Substitutions in a minibinder against a Moraxella cuniculi DUF2218 protein

An arginine stands on one of the target's helices, with an aspartate on one side of it and a methionine on the other, and offers both a positive charge and a long stem to pack against. The target is a DUF2218 domain-containing protein from Moraxella cuniculi, possibly a single domain of it, and the binder is a helical minibinder of 64 residues. All structures and binding outcomes here are computational estimates, and none has been measured.

Target sequence: MSQAVITTTDGLRIAKRLTNHWQHKFQISSLGDTGFVVHFPSAEVVLLPSADALQVEIRPVEGGSEPMDLAKLQSVVASHIDRMAGEVFDYQWHDA

Starting binder sequence: SLSPEEMFVKYFNVMKRLFEKDGVPMSDEEIAATVQDLVDKGMTEDQILDAISGLLAFELGDNY

Modelled complex:
Amino acid sequence: MSQAVITTTDGLRIAKRLTNHWQHKFQISSLGDTGFVVHFPSAEVVLLPSADALQVEIRPVEGGSEPMDLAKLQSVVASHIDRMAGEVFDYQWHDA
Amino acid sequence: SLSPEEMFVKYFNVMKRLFEKDGVPMSDEEIAATVQDLVDKGMTEDQILDAISGLLAFELGDNY
């Protein structure tokens, strides 16, 4: 599992724009009132907005036979957040 | 609300930063022409951002 927290007051809007983009390609699940899970083939991307942050988690799919390409997924997630936000954030990924 | 000139400056910088981060080369002249065209079409900030994002995805050839 890997996670980052970016500082933004626009986290809910970013998450909604991301899920609107990805819903045409992947399954999206709701998580509570404001969170989302994006179901990639090898990973789940969890989006947890708050008033002053957007928390992002990349979780491996349970029971998968192939390793998750974490570096690729971190790059994909970061680039798409930046595109939806119109801003380049600093991603301090914490891997477990 | 942003003036067209303010929109151009903002989204020139957004496009430049996004393309540089993803390693997609594009000259300042190409960025300027692209952003000016979008502003001239009367696009909203979200529409401009969507257009920039689509161009970047096309250049990268990824399916995400």
């Amino acid at each position: 599992m890997s996670q980052a927290v970016i500082t933004t007051t626009d986290g809910l809007r970013i998450a909604k724009r991301l899920t609107n983009h990805w819903q045409h390609k992947f399954q999206i699940s709701s998580l509570g009132d404001t969170g989302f899970v994006v179901h990639f083939p090898s990973a789940e991307v969890v989006l947890l907005p708050s008033a002053d942050a957007l928390q992002v988690e990349i979780r491996p799919v349970e029971g998968g036979s192939e390793p998750m390409d974490l570096a690729k997924l971190q790059s994909v997630v970061a680039s798409h957040i930046d595109r939806m936000a119109g801003e380049v954030f600093d991603y301090q990924w914490h891997d477990a | 609300s942003l003036s067209p000139e303010e929109m151009f400056v903002k989204y020139f910088n957004v496009m430049k930063r996004l393309f540089e981060k993803d390693g997609v080369p594009m000259s300042d002249e190409e960025i300027a022409a692209t952003v000016q065209d979008l502003v001239d079409k009367g696009m909203t900030e979200d529409q401009i951002l969507d257009a920039i994002s689509g161009l970047l995805a096309f250049e990268l050839g990824d399916n995400y």

That arginine is the target's R83. The binder approaches it and its neighbours with helices 1 and 3, while the binder's C-terminal loop reaches toward the target's H21, K25, F26 and H80. Every substitution is made in the binder, and each design is compared with the parent, meaning the best design up to that point.

Design 1. D22E lengthens a helix 1 aspartate that forms a salt bridge with the target's R83. The substitution is predicted to be tolerated, with little change either way, and the parent stays. E22 only brushes the target's S79 and R83, which suggests that the original salt bridge contributes little in this setting.

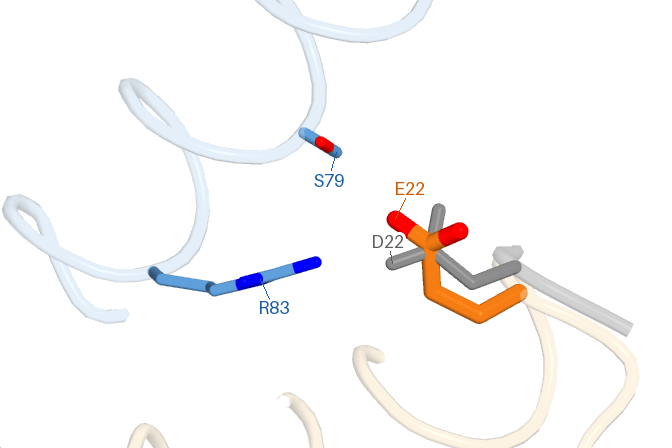
D22E is shown near the target's S79 and R83, with the old side chain gray, the new one orange and target residues blue. Only one of the repeated predictions is pictured each time, with dashes for its possible hydrogen bonds; only those that persist from model to model count as bonds in the text.

Design 2. V14Q+Y64T changes a helix 1 valine lying against the target's G86, along with the terminal tyrosine. That tyrosine makes backbone hydrogen bonds with the target's H21, K25 and H80 and rests against its F26, F40 and V76. The pair is predicted to be severely damaging and is dropped. No reliable bound arrangement emerges. Threonine may be too small to replace the ring, or glutamine too polar for the valine's place; the two effects cannot be separated.

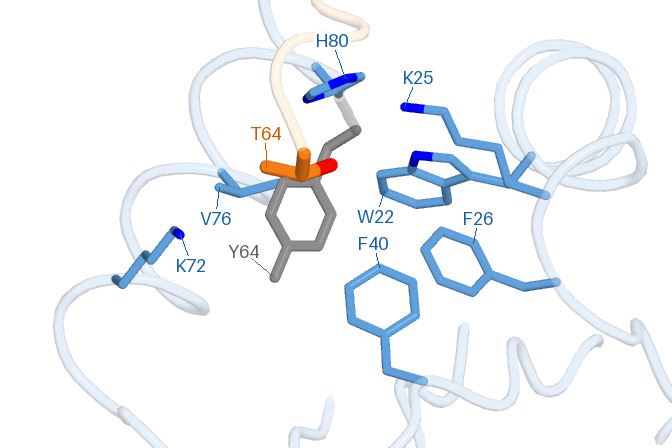
Y64T is shown among target residues including K25, F26, F40, V76 and H80.

Design 3. D62E extends a loop aspartate that only grazes the target's H80 and R83. This is predicted to be advantageous, and the design becomes the parent. E62 forms a hydrogen bond with H80 and a salt bridge with R83. The charge is unchanged, so the likely benefit is reach: an extra methylene brings the carboxylate to partners that aspartate hardly meets.

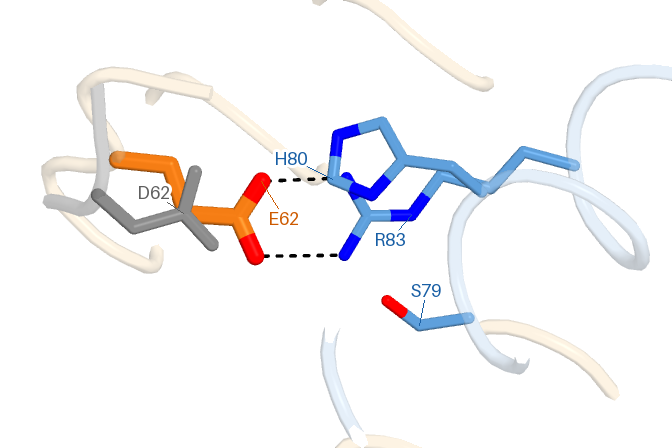
D62E is shown with the target's S79, H80 and R83.

Design 4. In L49F+E62P, a helix 3 leucine that sits against the target's R17 and G86 becomes aromatic, and the glutamate bonded to the target's H80 and R83 becomes proline. The combination is predicted to be very damaging, so it is set aside. Its position on the target is uncertain. Proline removes the carboxylate and restricts the loop, while phenylalanine may crowd the target's surface. Either could account for the loss.

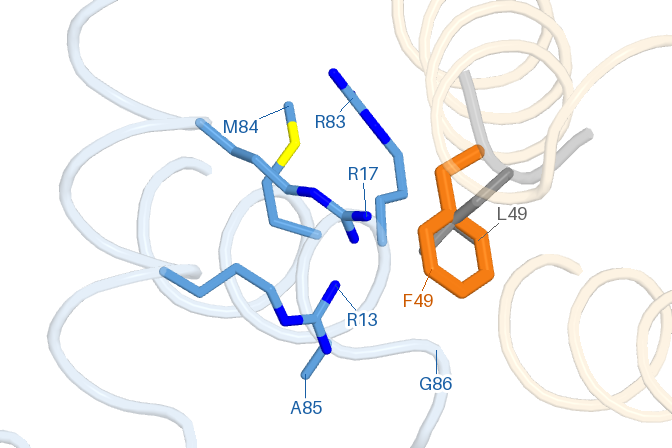
L49F is shown beside the target's R13, R17, R83, M84, A85 and G86.

Design 5. A57V+Y64E enlarges a helix 3 alanine that lightly touches the target's R83 and puts an acid in place of the ring packed against the target's F26, F40 and V76. Together they are predicted to be strongly damaging, and neither is kept. The model finds no convincing placement. A carboxylate seems a poor match for those nonpolar residues, although valine, which is less comfortable in a helix than alanine, may share the blame.

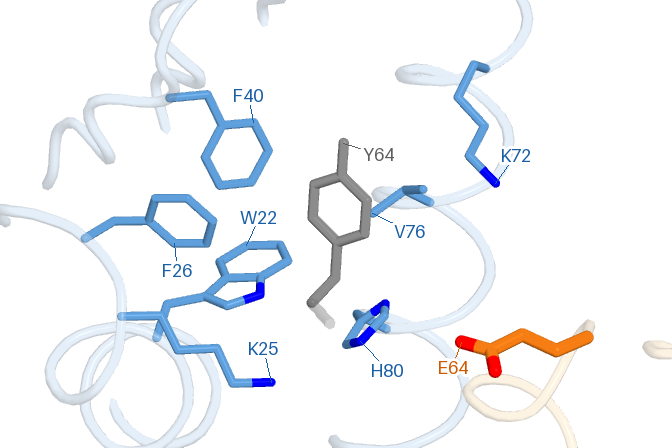
Y64E, laid onto the earlier design's pose, is shown with target residues including F26, F40, V76 and H80.

Design 6. S53D puts a charge on a helix 3 serine that lies against the target's R83. The change is predicted to be advantageous and is carried forward. D53 keeps that packing, adds a salt bridge with R83 and also touches the target's M84. Elsewhere, the binder's D46 now packs against the target's R17. A short acid probably suits position 53 because the arginine's positive charge is already close by.

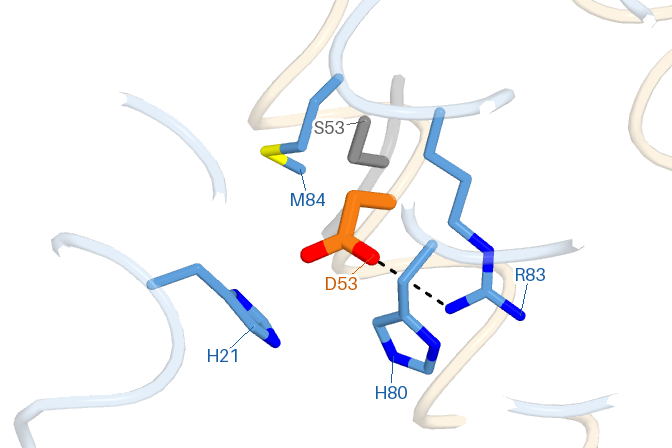
S53D is shown with the target's H21, H80, R83 and M84.

Design 7. D22E+L38M lengthens the aspartate paired with the target's R83 and replaces a helix 2 leucine that has no lasting contact with the target. This pair is predicted to be damaging, and the parent is retained. E22 holds the salt bridge, M38 stays clear of the interface, and the binder's L49 gains packing against the target's R17. These contacts do not explain the decline.

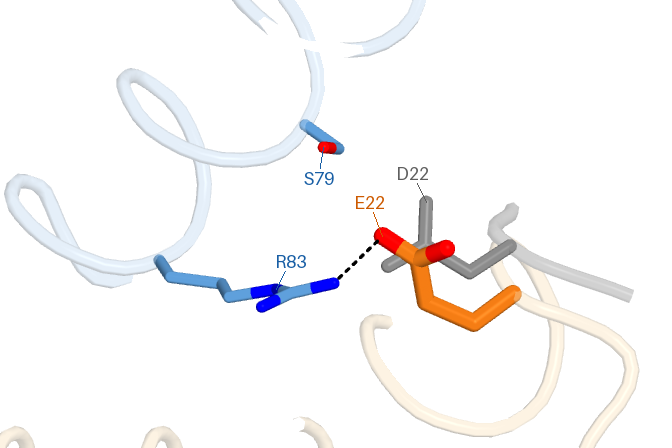
D22E is shown next to the target's S79 and R83.

Design 8. D46N+Y64K neutralizes a helix 3 aspartate that forms a salt bridge with the target's R13 and meets its R17 through packing and a backbone hydrogen bond. It also swaps the terminal ring, resting on the target's F26, F40 and V76, for lysine. The result is predicted to be severely damaging and is discarded. No dependable complex is obtained. Losing the acid could matter, as could bringing a positive charge near the target's K25 and K72. Every replacement of Y64 so far has removed the ring, but always alongside another substitution.

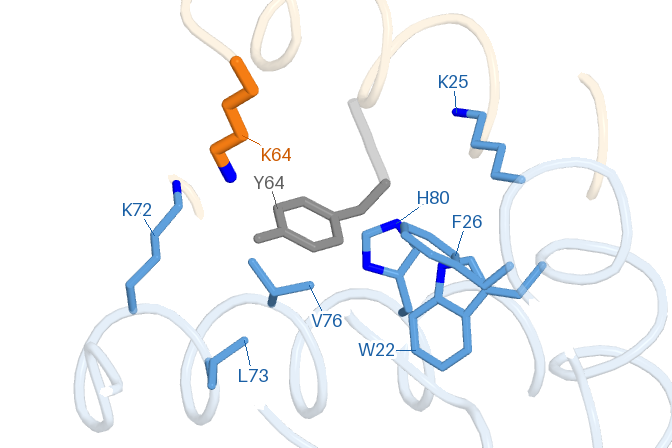
Y64K, laid onto the earlier design's pose, is shown with target residues including K25, F26, K72, V76 and H80.

Design 9. V14I+L38M adds a carbon to the valine touching the target's G86 and again alters the helix 2 leucine away from the interface. The two together are predicted to be advantageous, and both enter the parent. I14 still lies against G86, and M38 makes no steady contact. Glycine has no side chain, so isoleucine may cover the exposed backbone more fully. The contacts are unchanged, however, and neither substitution can be credited alone.

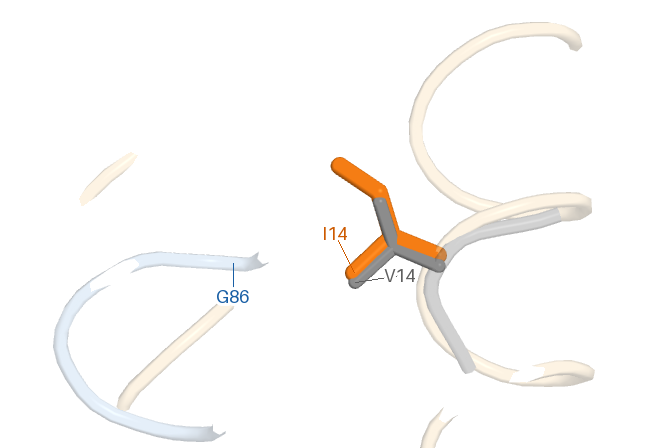
V14I is shown against the target's G86.

Design 10. K21E+N63S reverses the charge of a helix 1 lysine that pairs with the target's D82 and leans on its V88. It also shortens a loop asparagine that now just skims the target's K25 and F26. This design is predicted to be highly damaging and goes no further. It has no trustworthy bound pose. Repulsion between the new glutamate and D82 is a natural explanation, though an effect of serine on the loop cannot be excluded.

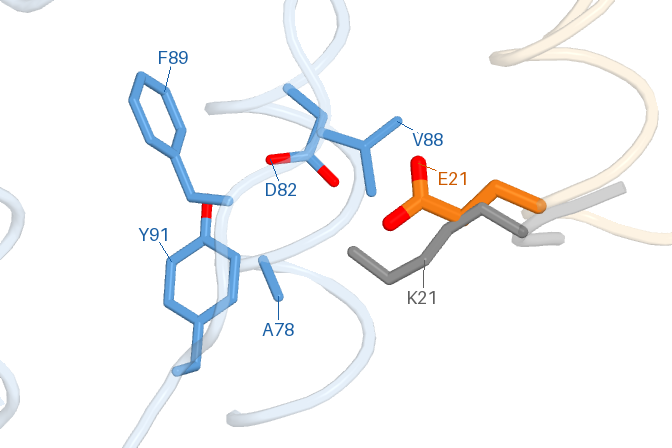
K21E is shown with target residues including D82, V88 and F89.

Design 11. R17K+Y64F changes the binder's own R17, a helix 1 residue in faint contact with the target's V88, and removes the hydroxyl from the tyrosine seated on the target's F26, F40 and V76. The pair is predicted to be damaging and is not adopted. K17 remains at the fringe of V88. F64 preserves the ring's packing and the backbone hydrogen bonds with the target's H21 and H80, but the one with its K25 is lost. The milder decline, compared with the other designs altering position 64, is consistent with an aromatic ring helping to seat the tail.

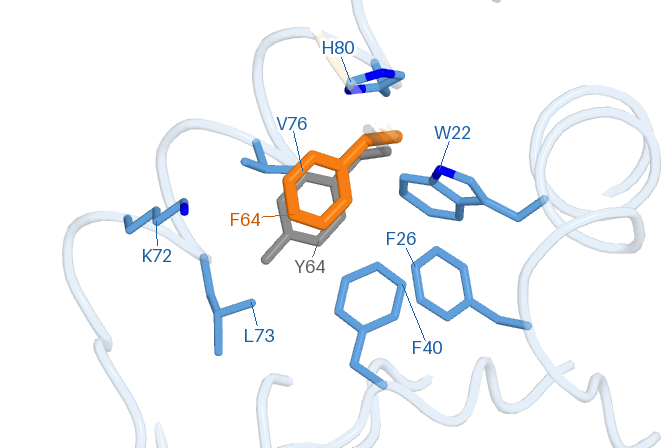
Y64F is shown among target residues including W22, F26, F40, V76 and H80.

Design 12. D53N turns into an amide the aspartate that packs against the target's R83 and M84 and forms a salt bridge with R83. Alone, it is predicted to be severely damaging, so D53 stays. N53 still touches R83 and hydrogen bonds to its backbone, but the salt bridge and M84 contact disappear. Hydrogen bonds from the binder's D46 to the target's R17 and from the binder's E62 to the target's H80 also go. Since the two side chains are nearly the same size, this result and design 6 point to the value of negative charge here.

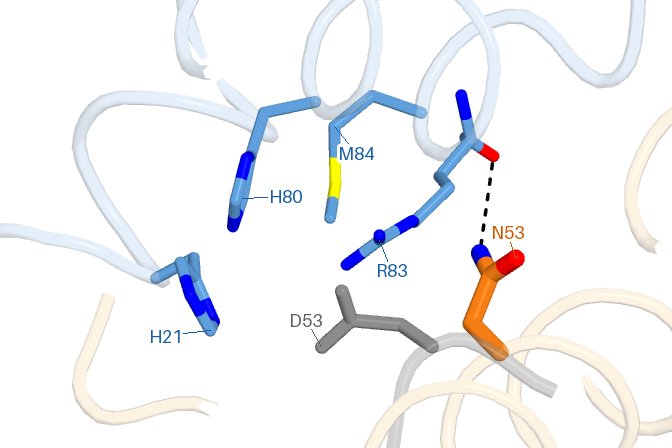
D53N is shown with the target's H21, H80, R83 and M84.

Design 13. E6Q removes the charge from a helix 1 glutamate with no persistent target contact. It is predicted to be tolerated, with essentially no effect, and the parent is unchanged. Q6 is equally remote from the target. The contrast with design 12 suggests that an acid's location matters more than its contribution to the binder's net charge.

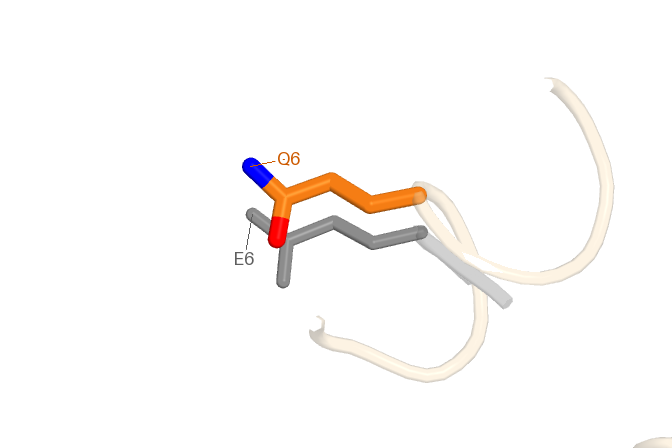
E6Q is shown with no target residue close enough to be drawn.

Design 14. N63P replaces the loop asparagine that makes only glancing contact with the target's K25 and F26. The proline is predicted to be very damaging and is rejected. The binder can no longer be placed with confidence. Such light contacts hardly explain so large a loss, so the cause may lie in the backbone: proline lacks an amide hydrogen and limits the shapes the loop can take between the binder's E62 and Y64.

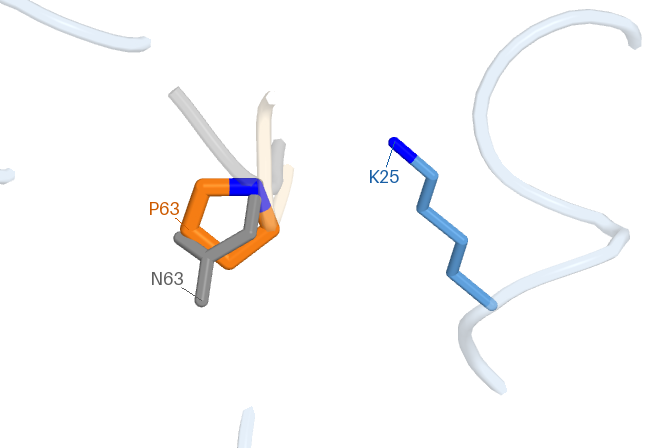
N63P is shown beside the target's K25.

Design 15. L18I+E62D moves the branch point of a helix 1 leucine packed against the target's D82 and R83, and shortens the glutamate engaging the target's H80 and R83. Though chemically conservative, the pair is predicted to be strongly damaging, and the parent stands. No credible pose results. Returning to aspartate probably gives up the reach gained in design 3. Yet the starting binder docks with D62, so the altered shape of isoleucine may contribute too.

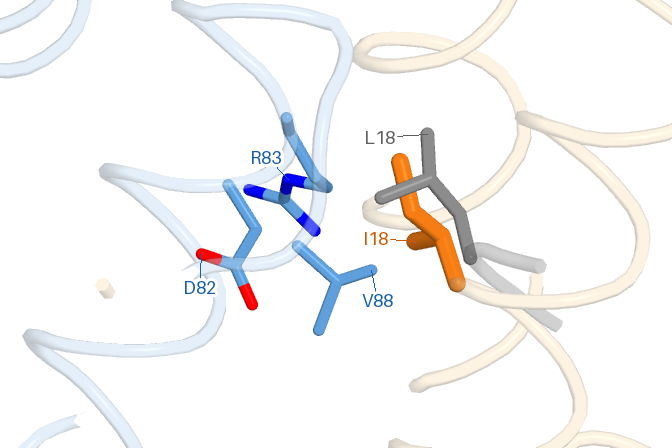
L18I is shown with the target's D82, R83 and V88.

Design 16. D50N neutralizes the helix 3 aspartate that forms a salt bridge with the target's R17. This substitution is predicted to be severely damaging, and D50 is kept. N50 has no steady contact with the target, and the binder's nearby D46 loses its salt bridge with the target's R13 and its backbone hydrogen bond with R17. The charge at position 50 seems to hold this part of the helix against the arginines, supporting its neighbour's contacts as well as its own.

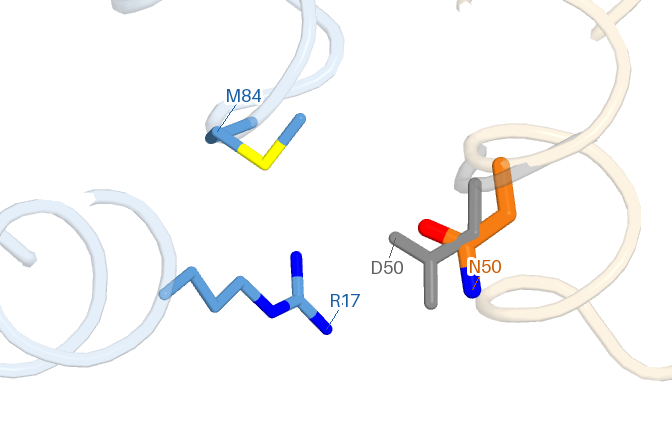
D50N is shown near the target's R17 and M84.

Design 17. R17S trades the binder arginine that grazes the target's V88 for a small, neutral residue. The exchange is predicted to be tolerated but brings no clear gain, so it is not carried forward. S17 has similarly faint contact with V88. Neither length nor charge appears important at this edge of the interface.

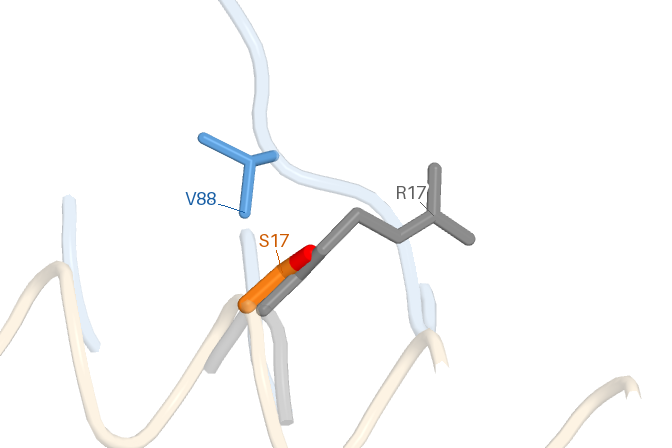
R17S is shown near the target's V88.

Design 18. R17K, this time alone, keeps the positive charge at the same binder position beside the target's V88. Lysine is predicted to be tolerated, about level with the parent, which stays. K17 again only brushes V88. Because design 11 has this same parent, its decline can now be attributed more plausibly to Y64F, suggesting that the tyrosine hydroxyl helps position the tail.

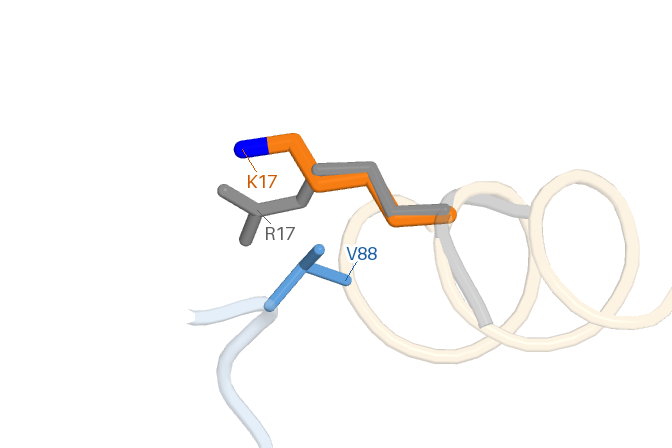
R17K is shown near the target's V88.

Design 19. D22E+E59A lengthens the aspartate that now hydrogen bonds with the target's S79 as well as pairing with its R83, and trims a helix 3 glutamate with no stable target contact. The combination is predicted to be advantageous and becomes the parent. E22 keeps the salt bridge but loses the S79 bond, while A59 stays off the target. The binder's D46 gains a salt bridge with the target's R17, and its Y64 loses packing against the target's F40. Alanine may steady the helix, but E59A is never tried alone. D22E appears in unchanged, poorer and improved designs, so it has no consistent benefit of its own.

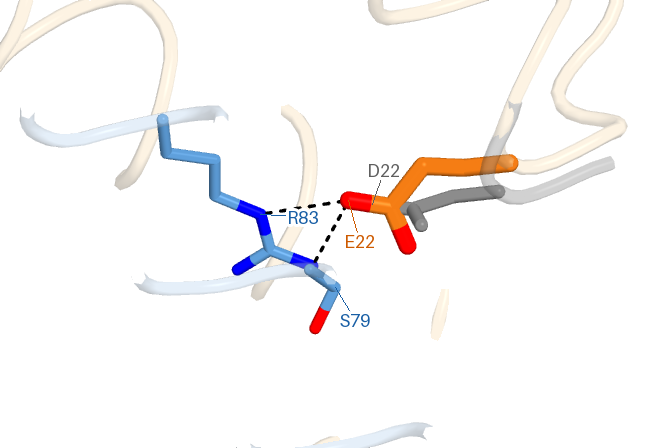
D22E is shown with the target's S79 and R83.

Design 19 is the best overall, carrying V14I+D22E+L38M+S53D+E59A+D62E. Its interface is modelled with confidence, and it is predicted to be strongly advantageous relative to the starting binder.

Final binder sequence: SLSPEEMFVKYFNIMKRLFEKEGVPMSDEEIAATVQDMVDKGMTEDQILDAIDGLLAFALGENY

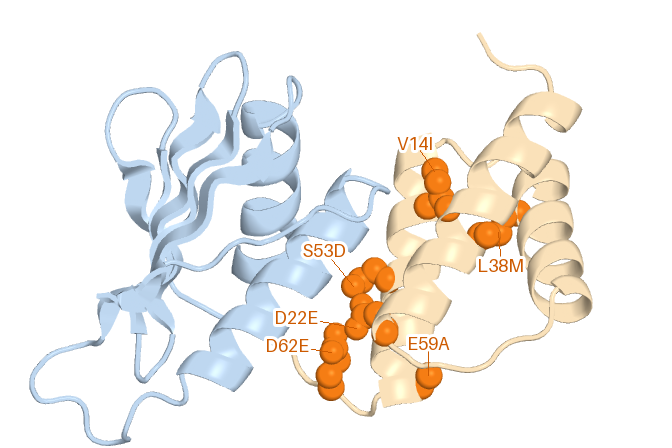
The whole final complex is shown with the target pale blue, the binder pale orange and the side chains that differ from the start as orange spheres.

Against this target, the predictions favor acids placed precisely beside its arginines. The target's R83 is best served by aspartate at binder position 53 and glutamate at 62, which is long enough to reach the target's H80 too. An acid at 22 joins them, with no clear preference for length. The target's R13 and R17 are met by the binder's D46 and D50. The evidence for charge is clearest at 50 and 53, where asparagine alone brings a large predicted loss.

Around these charges, the predictions favor aliphatic side chains: the binder's I14 and L49 over the target's G86, and its L18 and L56 against the target's R83. The binder's K21 complements the target's D82. Support for these choices is less direct, since they are changed only in pairs or, for L56, not at all. At the tail, the favored residue is tyrosine at 64, with its ring on the target's F26 and V76 and backbone hydrogen bonds to the target's H21 and H80.

The predictions argue against neutralizing the acids on the contact face of helix 3 and against proline at 63. More tentatively, they disfavor proline at 62, an acid at 21 and loss of the ring or hydroxyl at 64. Binder positions 6 and 17 appear to leave room for variation.